Student: The target is a Legionella protein containing a C-type lysozyme inhibitor domain: MKKGLAVLMVFLGFPVFAGTKTMECVLQGVSERVIFALPEKAGEMPSIDFVYPVKVSLYSLRDNNLLLMAVDSEDSSRPRLFISAQKTANQSGYDGQFMTDAGGNALQVDNGPVRCHLKQLNRPE

The starting binder is a nanobody, numbered sequentially: QVQLQESGGGLVQPGGSLRLSCAASGSVSGINTMGWYRQVPGKERELVATISSFGSTYFADSARGRFTISRGNAKNTVYLQMNNLKPEDTAVYYCWSKDVDLGDESTWGQGTQVTVSS

Co-folded model of the target and the binder:
């Protein structure tokens, strides 16, 4: 005779995330990594996880080439990160060169090999 | 949306120490950079320290060697340990974050006052 309230959480066929594709790059020689989510629409700039606050000013991932340039978030004339890389034979990675400027008022420019690879970002609920 | 809550500000004598905390809540991807800015009234906000999702750190020239930054176990909390504080460190300190899933949008806390005076 007793009716329990069935609380069905109606997920309205929700837009539950499928994982987001990300590119993770290792900047060799400076103990740094950069991650960015691949933009879904052509012409969009990725947001990046990088230790210095930056704004991406140039991004292209076409055919076999990756190009990324980010400038200081408060001074668009000061590049902080540059990556130029090409797809490797294994088809899942990109190898190339980076430049960073991690300085304060004075420049502290480093450059060297970079390796990048695609990953699938899965978020726990 | 992401929300940031700061704590730990206060009054301290020169040479003293303070530890600021910032907790992020809401829709956090876990791939983010977090950090601290500070602002003295009448001046522009300036970067103090950041920590990436990998644990790499950056410090402004004024903070290097005196401050450290770390994440809590869940990575949604960051701590700024400020040692050997000086009167010029007096400011409102703001937690900041940028999540890869939120585009170029920064998230800011409400600020916590740090005052260094004898």
């Amino acid at each position: 005779m007793k009716k329990g309230l069935a609380v069905l959480m109606v997920f309205l066929g929700f837009p539950v995330f499928a994982g987001t594709k990300t590119m993770e790059c290792v900047l060799q020689g400076v103990s740094e990594r950069v991650i960015f989510a691949l933009p879904e629409k052509a012409g969009e700039m990725p947001s990046i996880d990088f230790v210095y606050p930056v704004k991406v000013s140039l991004y292209s991932l076409r055919d076999n080439n990756l190009l990324l340039m980010a400038v200081d978030s408060e001074d668009s004339s000061r590049p902080r990160l540059f990556i130029s890389a090409q797809k490797t034979a294994n088809q899942s990675g990109y190898d190339g060169q980076f430049m960073t400027d991690a300085g304060g008022n004075a420049l502290q420019v480093d450059n060297g090999p970079v390796r990048c690879h695609l990953k699938q970002l899965n978020r726990p609920e | 949306q992401v929300q940031l809550q700061e704590s730990g500000g206060g009054l301290v004598q020169p040479g003293g120490s303070l530890r600021l905390s910032c907790a992020a809540s809401g829709s956090v991807s876990g791939i983010n950079t977090m950090g601290w800015y500070r602002q003295v009234p009448g001046k522009e906000r300036e970067l103090v320290a950041t920590i990436s999702s990998f644990g790499s750190t950056y410090f402004a020239d004024s903070a290097r060697g005196r401050f450290t930054i770390s994440r809590g176990n869940a990575k949604n909390t960051v701590y700024l340990q400020m040692n050997n504080l000086k009167p010029e460190d007096t400011a409102v300190y703001y937690c900041w974050s940028k999540d890869v899933d939120l585009g170029d949008e920064s998230t800011w806390g409400q600020g916590t006052q740090v005052t260094v005076s004898s």

How does it sit?

Tutor: Binder Thr33 and Ser53 hydrogen-bond to target Asp49, while binder Leu47, Thr50, Tyr58 and Trp96 cover the target's Val51–Pro53 loop segment. All structures and outcomes here are computed, so experiments might show something different.

Student: Does arginine in place of Phe54 make the binder stick better?

Tutor: No, predicted binding is far worse. This CDR2 ring lies against target Arg33. Arginine bonds to that residue's backbone and forms a salt bridge with target Glu32, but binder Ile31 loses target Ile35, and binder Ser53 loses its backbone bond to target Asp49. The new charge pair apparently cannot compensate.

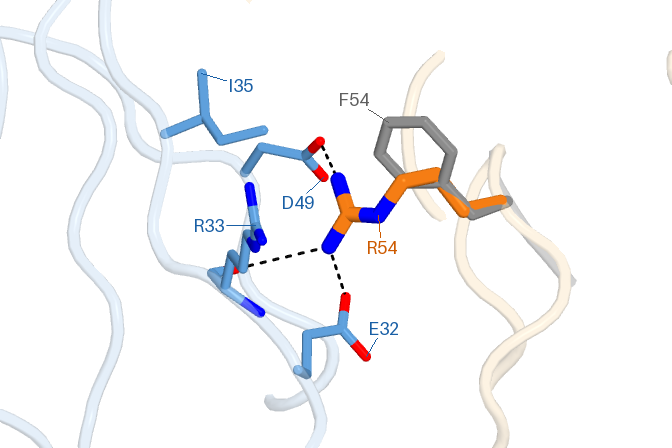
Arginine (orange) in place of Phe54 (gray), with target Glu32, Arg33, Ile35 and Asp49 in blue. Throughout, dashed lines are the polar contacts of just the one model drawn; the text follows the consensus of the predictions, so the two can differ.

Student: How would asparagine in place of Asp101 change engagement?

Tutor: Predicted engagement is about unchanged. This CDR3 position gives up a salt bridge to target Arg123 and only grazes target Thr20, Ala37 and Leu121, suggesting the bridge contributes little.

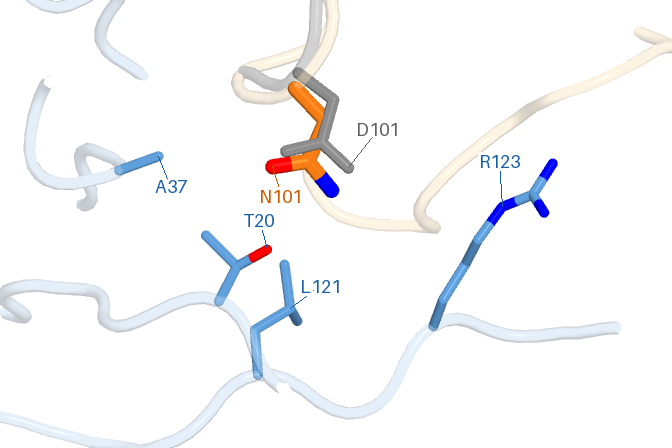
Asparagine in place of Asp101, with target Thr20, Ala37, Leu121 and Arg123.

Student: With lysine in place of Ile31, is the complex more or less stable?

Tutor: Less stable, as modelled. In CDR1, isoleucine touches target Ile35, Asp49 and Leu121. Lysine keeps only Ile35, and binder Ser53 loses its backbone bond to Asp49. A branched hydrocarbon seems to fit better than a long, charged chain.

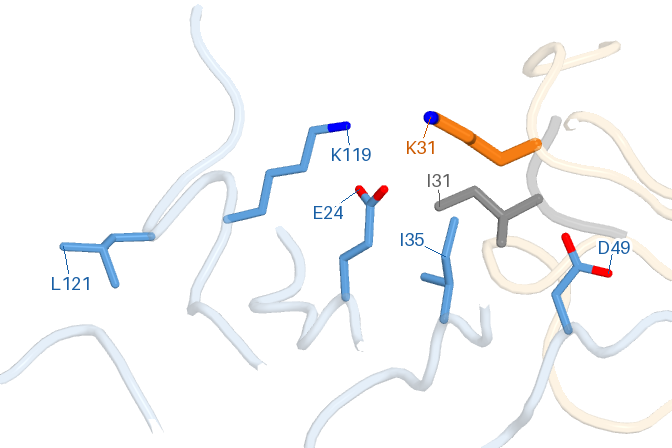
Lysine in place of Ile31, with target Ile35, Asp49 and Leu121.

Student: Does binding rise with isoleucine in place of Asp101?

Tutor: Yes, predicted binding rises, making this the best design so far. The salt bridge to target Arg123 gives way to contacts with target Phe17 and Leu121. Binder Val100 gains target Phe36 and Ala37, although binder Ile31 loses Leu121. Since asparagine also removes the charge without benefit, the added hydrophobic contact probably explains the gain.

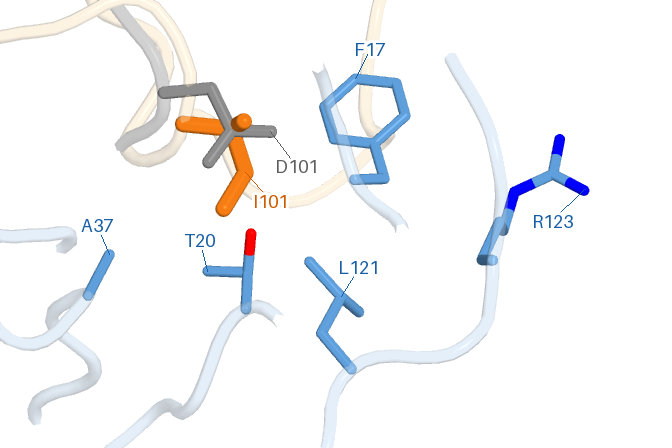
Isoleucine in place of Asp101, with target Phe17, Leu121 and Arg123.

Student: Keeping Ile101 from here on, suppose I claim valine in place of Leu102 binds better. Do you agree?

Tutor: I disagree; the predictions are about equal. This CDR3 leucine has no lasting contact. Valine reaches target Phe17, but binder Gly103 loses its bond to target Ser47, among other shifts that may cancel out.

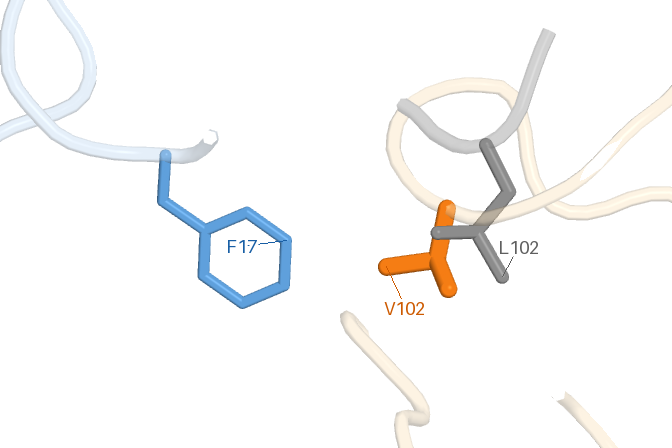
Valine in place of Leu102, with target Phe17.

Student: Is binding preserved with alanine in place of Ser56?

Tutor: Yes, predicted binding is essentially preserved. This CDR2 position still touches target Val51, and its lost hydrogen bond to target Glu32 appears dispensable.

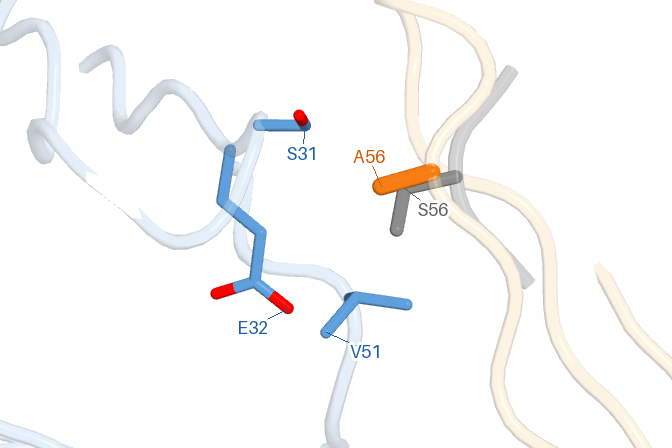
Alanine in place of Ser56, with target Ser31, Glu32 and Val51.

Student: Does serine in place of Asn32 improve the binder's hold?

Tutor: No, computed binding stays roughly where it is. Either polar side chain at this CDR1 position only brushes target Asp49.

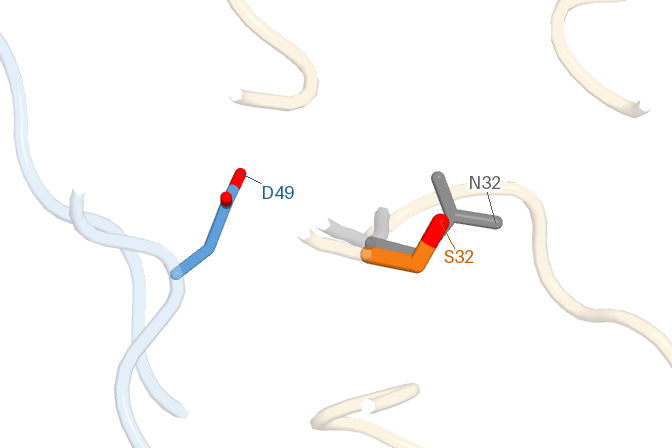
Serine in place of Asn32, with target Asp49.

Student: What does alanine in place of Ser52 do to engagement?

Tutor: It leaves modelled engagement much the same. Both small residues rest against target Val51, so this CDR2 hydroxyl seems to add little.

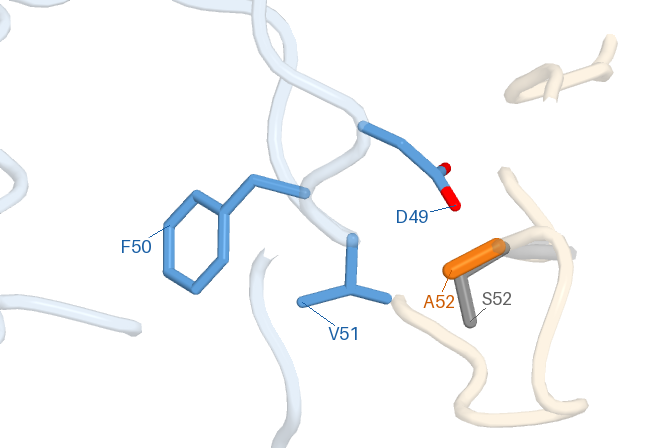
Alanine in place of Ser52, with target Asp49, Phe50 and Val51.

Student: Would asparagine in place of Val28 make the complex more or less stable?

Tutor: It is predicted to be about equally stable. This CDR1 valine has no consistent partner, and asparagine only skims target Phe17.

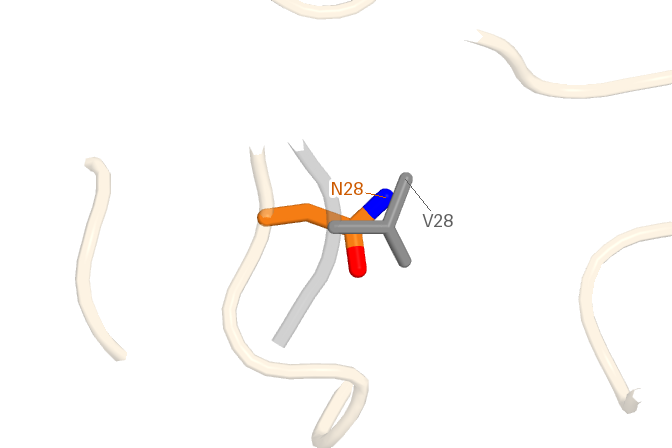
Asparagine in place of Val28, with no target residue close enough to draw.

Student: Does binding increase with arginine in place of Ser29?

Tutor: No, predicted binding stays flat. This CDR1 position trades target Phe17 for target Leu121, Arg123 and Pro124, including a hydrogen bond to Arg123's backbone. The contacts alone do not explain why that brings no gain.

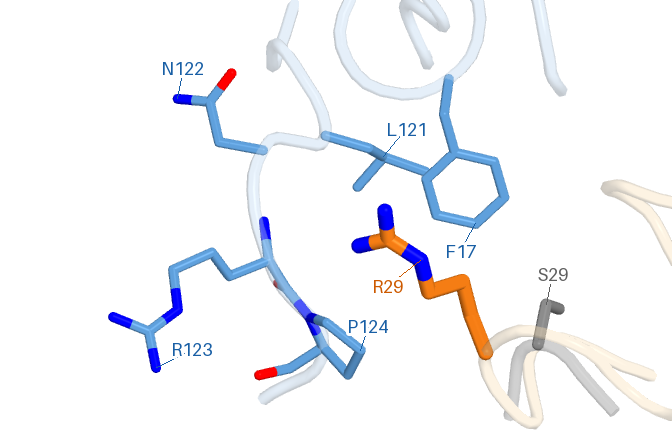
Arginine in place of Ser29, with target Phe17, Leu121, Arg123 and Pro124.

Student: Agree or disagree: arginine in place of Trp96 gives a better binder.

Tutor: Disagree; it is expected to bind worse. The CDR3 tryptophan lies against target Pro53, which arginine scarcely reaches. Binder Thr50 also loses Pro53, and framework Leu47 loses target Tyr52. A broad aromatic face suits proline and probably supports this whole patch.

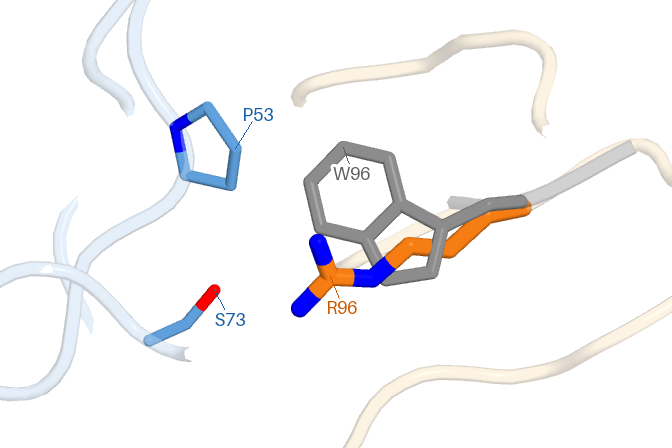
Arginine in place of Trp96, with target Pro53 and Ser73.

Student: Is binding retained with isoleucine in place of Ser53?

Tutor: Yes, it is essentially retained in the prediction. This CDR2 residue keeps its backbone bond to target Asp49, while side-chain contact replaces the hydroxyl's bond. The backbone may matter more here.

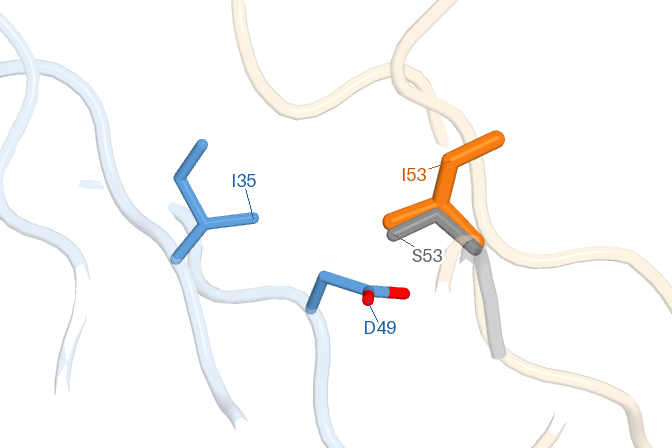
Isoleucine in place of Ser53, with target Ile35 and Asp49.

Student: Does leucine in place of Asp99 help the binder stick?

Tutor: No, predicted binding is far worse. Aspartate hardly meets target Ser47 and leucine has no stable contact, yet the binder shifts. Despite some new bonds, its Ile31 loses target Ile35, its Leu47 loses target Tyr52, and its Ser53 loses the backbone bond to target Asp49. Aspartate may help shape CDR3, though its target contacts cannot establish that.

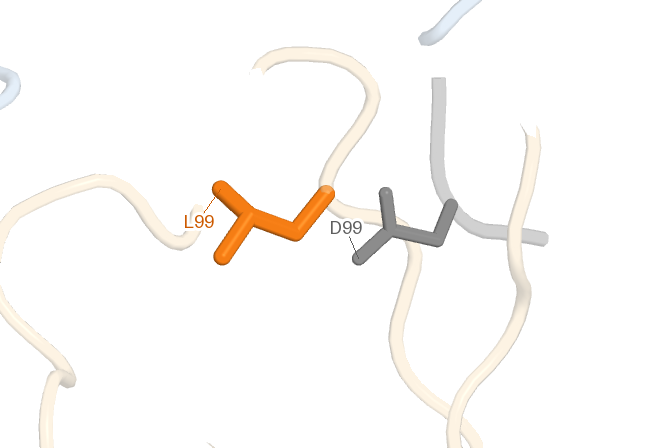
Leucine in place of Asp99, with no target residue close enough to draw.

Student: How would valine in place of Ser52 affect engagement?

Tutor: It weakens predicted engagement. Valine touches target Asp49 and Phe50 as well as Val51, but binder Thr33 loses its bond to Phe50's backbone, and binder Ser56 loses target Glu32 and Val51. Since alanine is tolerated, valine's branching may crowd its neighbours.

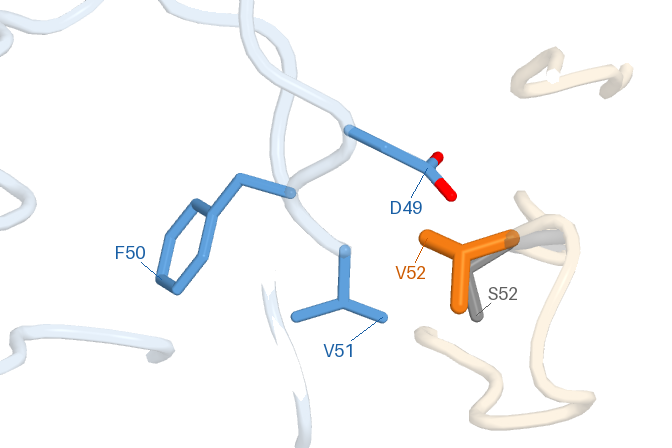
Valine in place of Ser52, with target Asp49, Phe50 and Val51.

Student: If arginine goes in place of Ile31, is the complex more or less stable?

Tutor: Far less stable, by prediction. Like lysine, arginine keeps target Ile35 but loses target Asp49. Neither forms a salt bridge with that nearby acid, which again suggests a preference for a compact nonpolar residue.

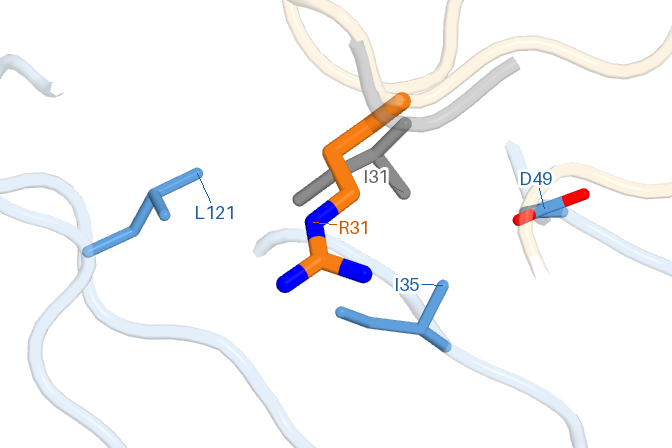
Arginine in place of Ile31, with target Ile35, Asp49 and Leu121.

Student: Does binding go up with tyrosine in place of Phe54?

Tutor: No, computed binding stays level. Tyrosine remains against target Arg33 and adds hydrogen bonds to its backbone and to target Glu32. Arginine reaches the same partners yet fares badly, so the aromatic ring is probably what counts.

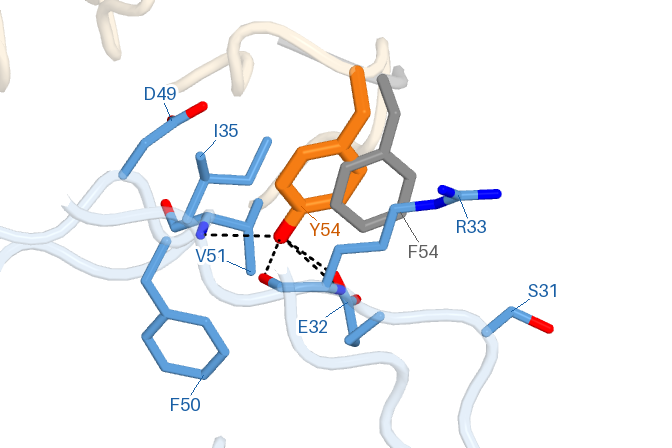
Tyrosine in place of Phe54, with target Glu32, Arg33 and Ile35.

Student: Would you agree that asparagine in place of Ser52 beats the best design so far?

Tutor: I agree; it is predicted to bind better, and the change is kept. Where serine touches target Val51, asparagine rests against target Asp49 and hydrogen-bonds to the backbones of target Arg33 and Asp49. Binder Thr33 switches from Asp49's side chain to its backbone. The amide plausibly ties a target strand and loop together, which serine, alanine and valine do not.

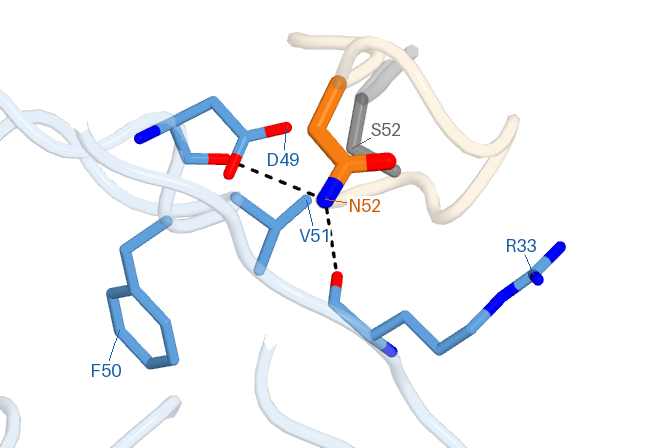
Asparagine in place of Ser52, with target Arg33, Asp49, Phe50 and Val51.

Student: Which design is best overall?

Tutor: The one carrying Ile101 and Asn52, predicted to bind far better than the starting design: QVQLQESGGGLVQPGGSLRLSCAASGSVSGINTMGWYRQVPGKERELVATINSFGSTYFADSARGRFTISRGNAKNTVYLQMNNLKPEDTAVYYCWSKDVILGDESTWGQGTQVTVSS

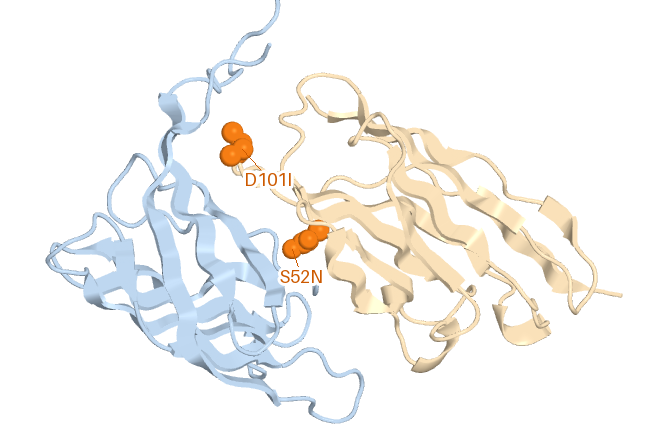
The final complex, with the target pale blue, the binder pale orange, and binder Asn52 and Ile101 as orange spheres.

Student: What does this target want from a binder?

Tutor: The predictions favor hydrogen bonds along the target's Asp49–Val54 stretch, largely to its backbone, from binder Thr33, Thr50, Asn52, Ser53 and Lys98. Around these, they favor branched hydrophobic residues at binder position 31, against target Ile35, and position 101, against target Phe17 and Leu121. Aromatic rings suit binder position 54, beside target Arg33, and position 96, over target Pro53.

They argue against long, positively charged side chains at binder positions 31, 54 and 96, valine at 52, and leucine in place of Asp99. Extra contacts at the edge appear to matter less than keeping this central fit intact.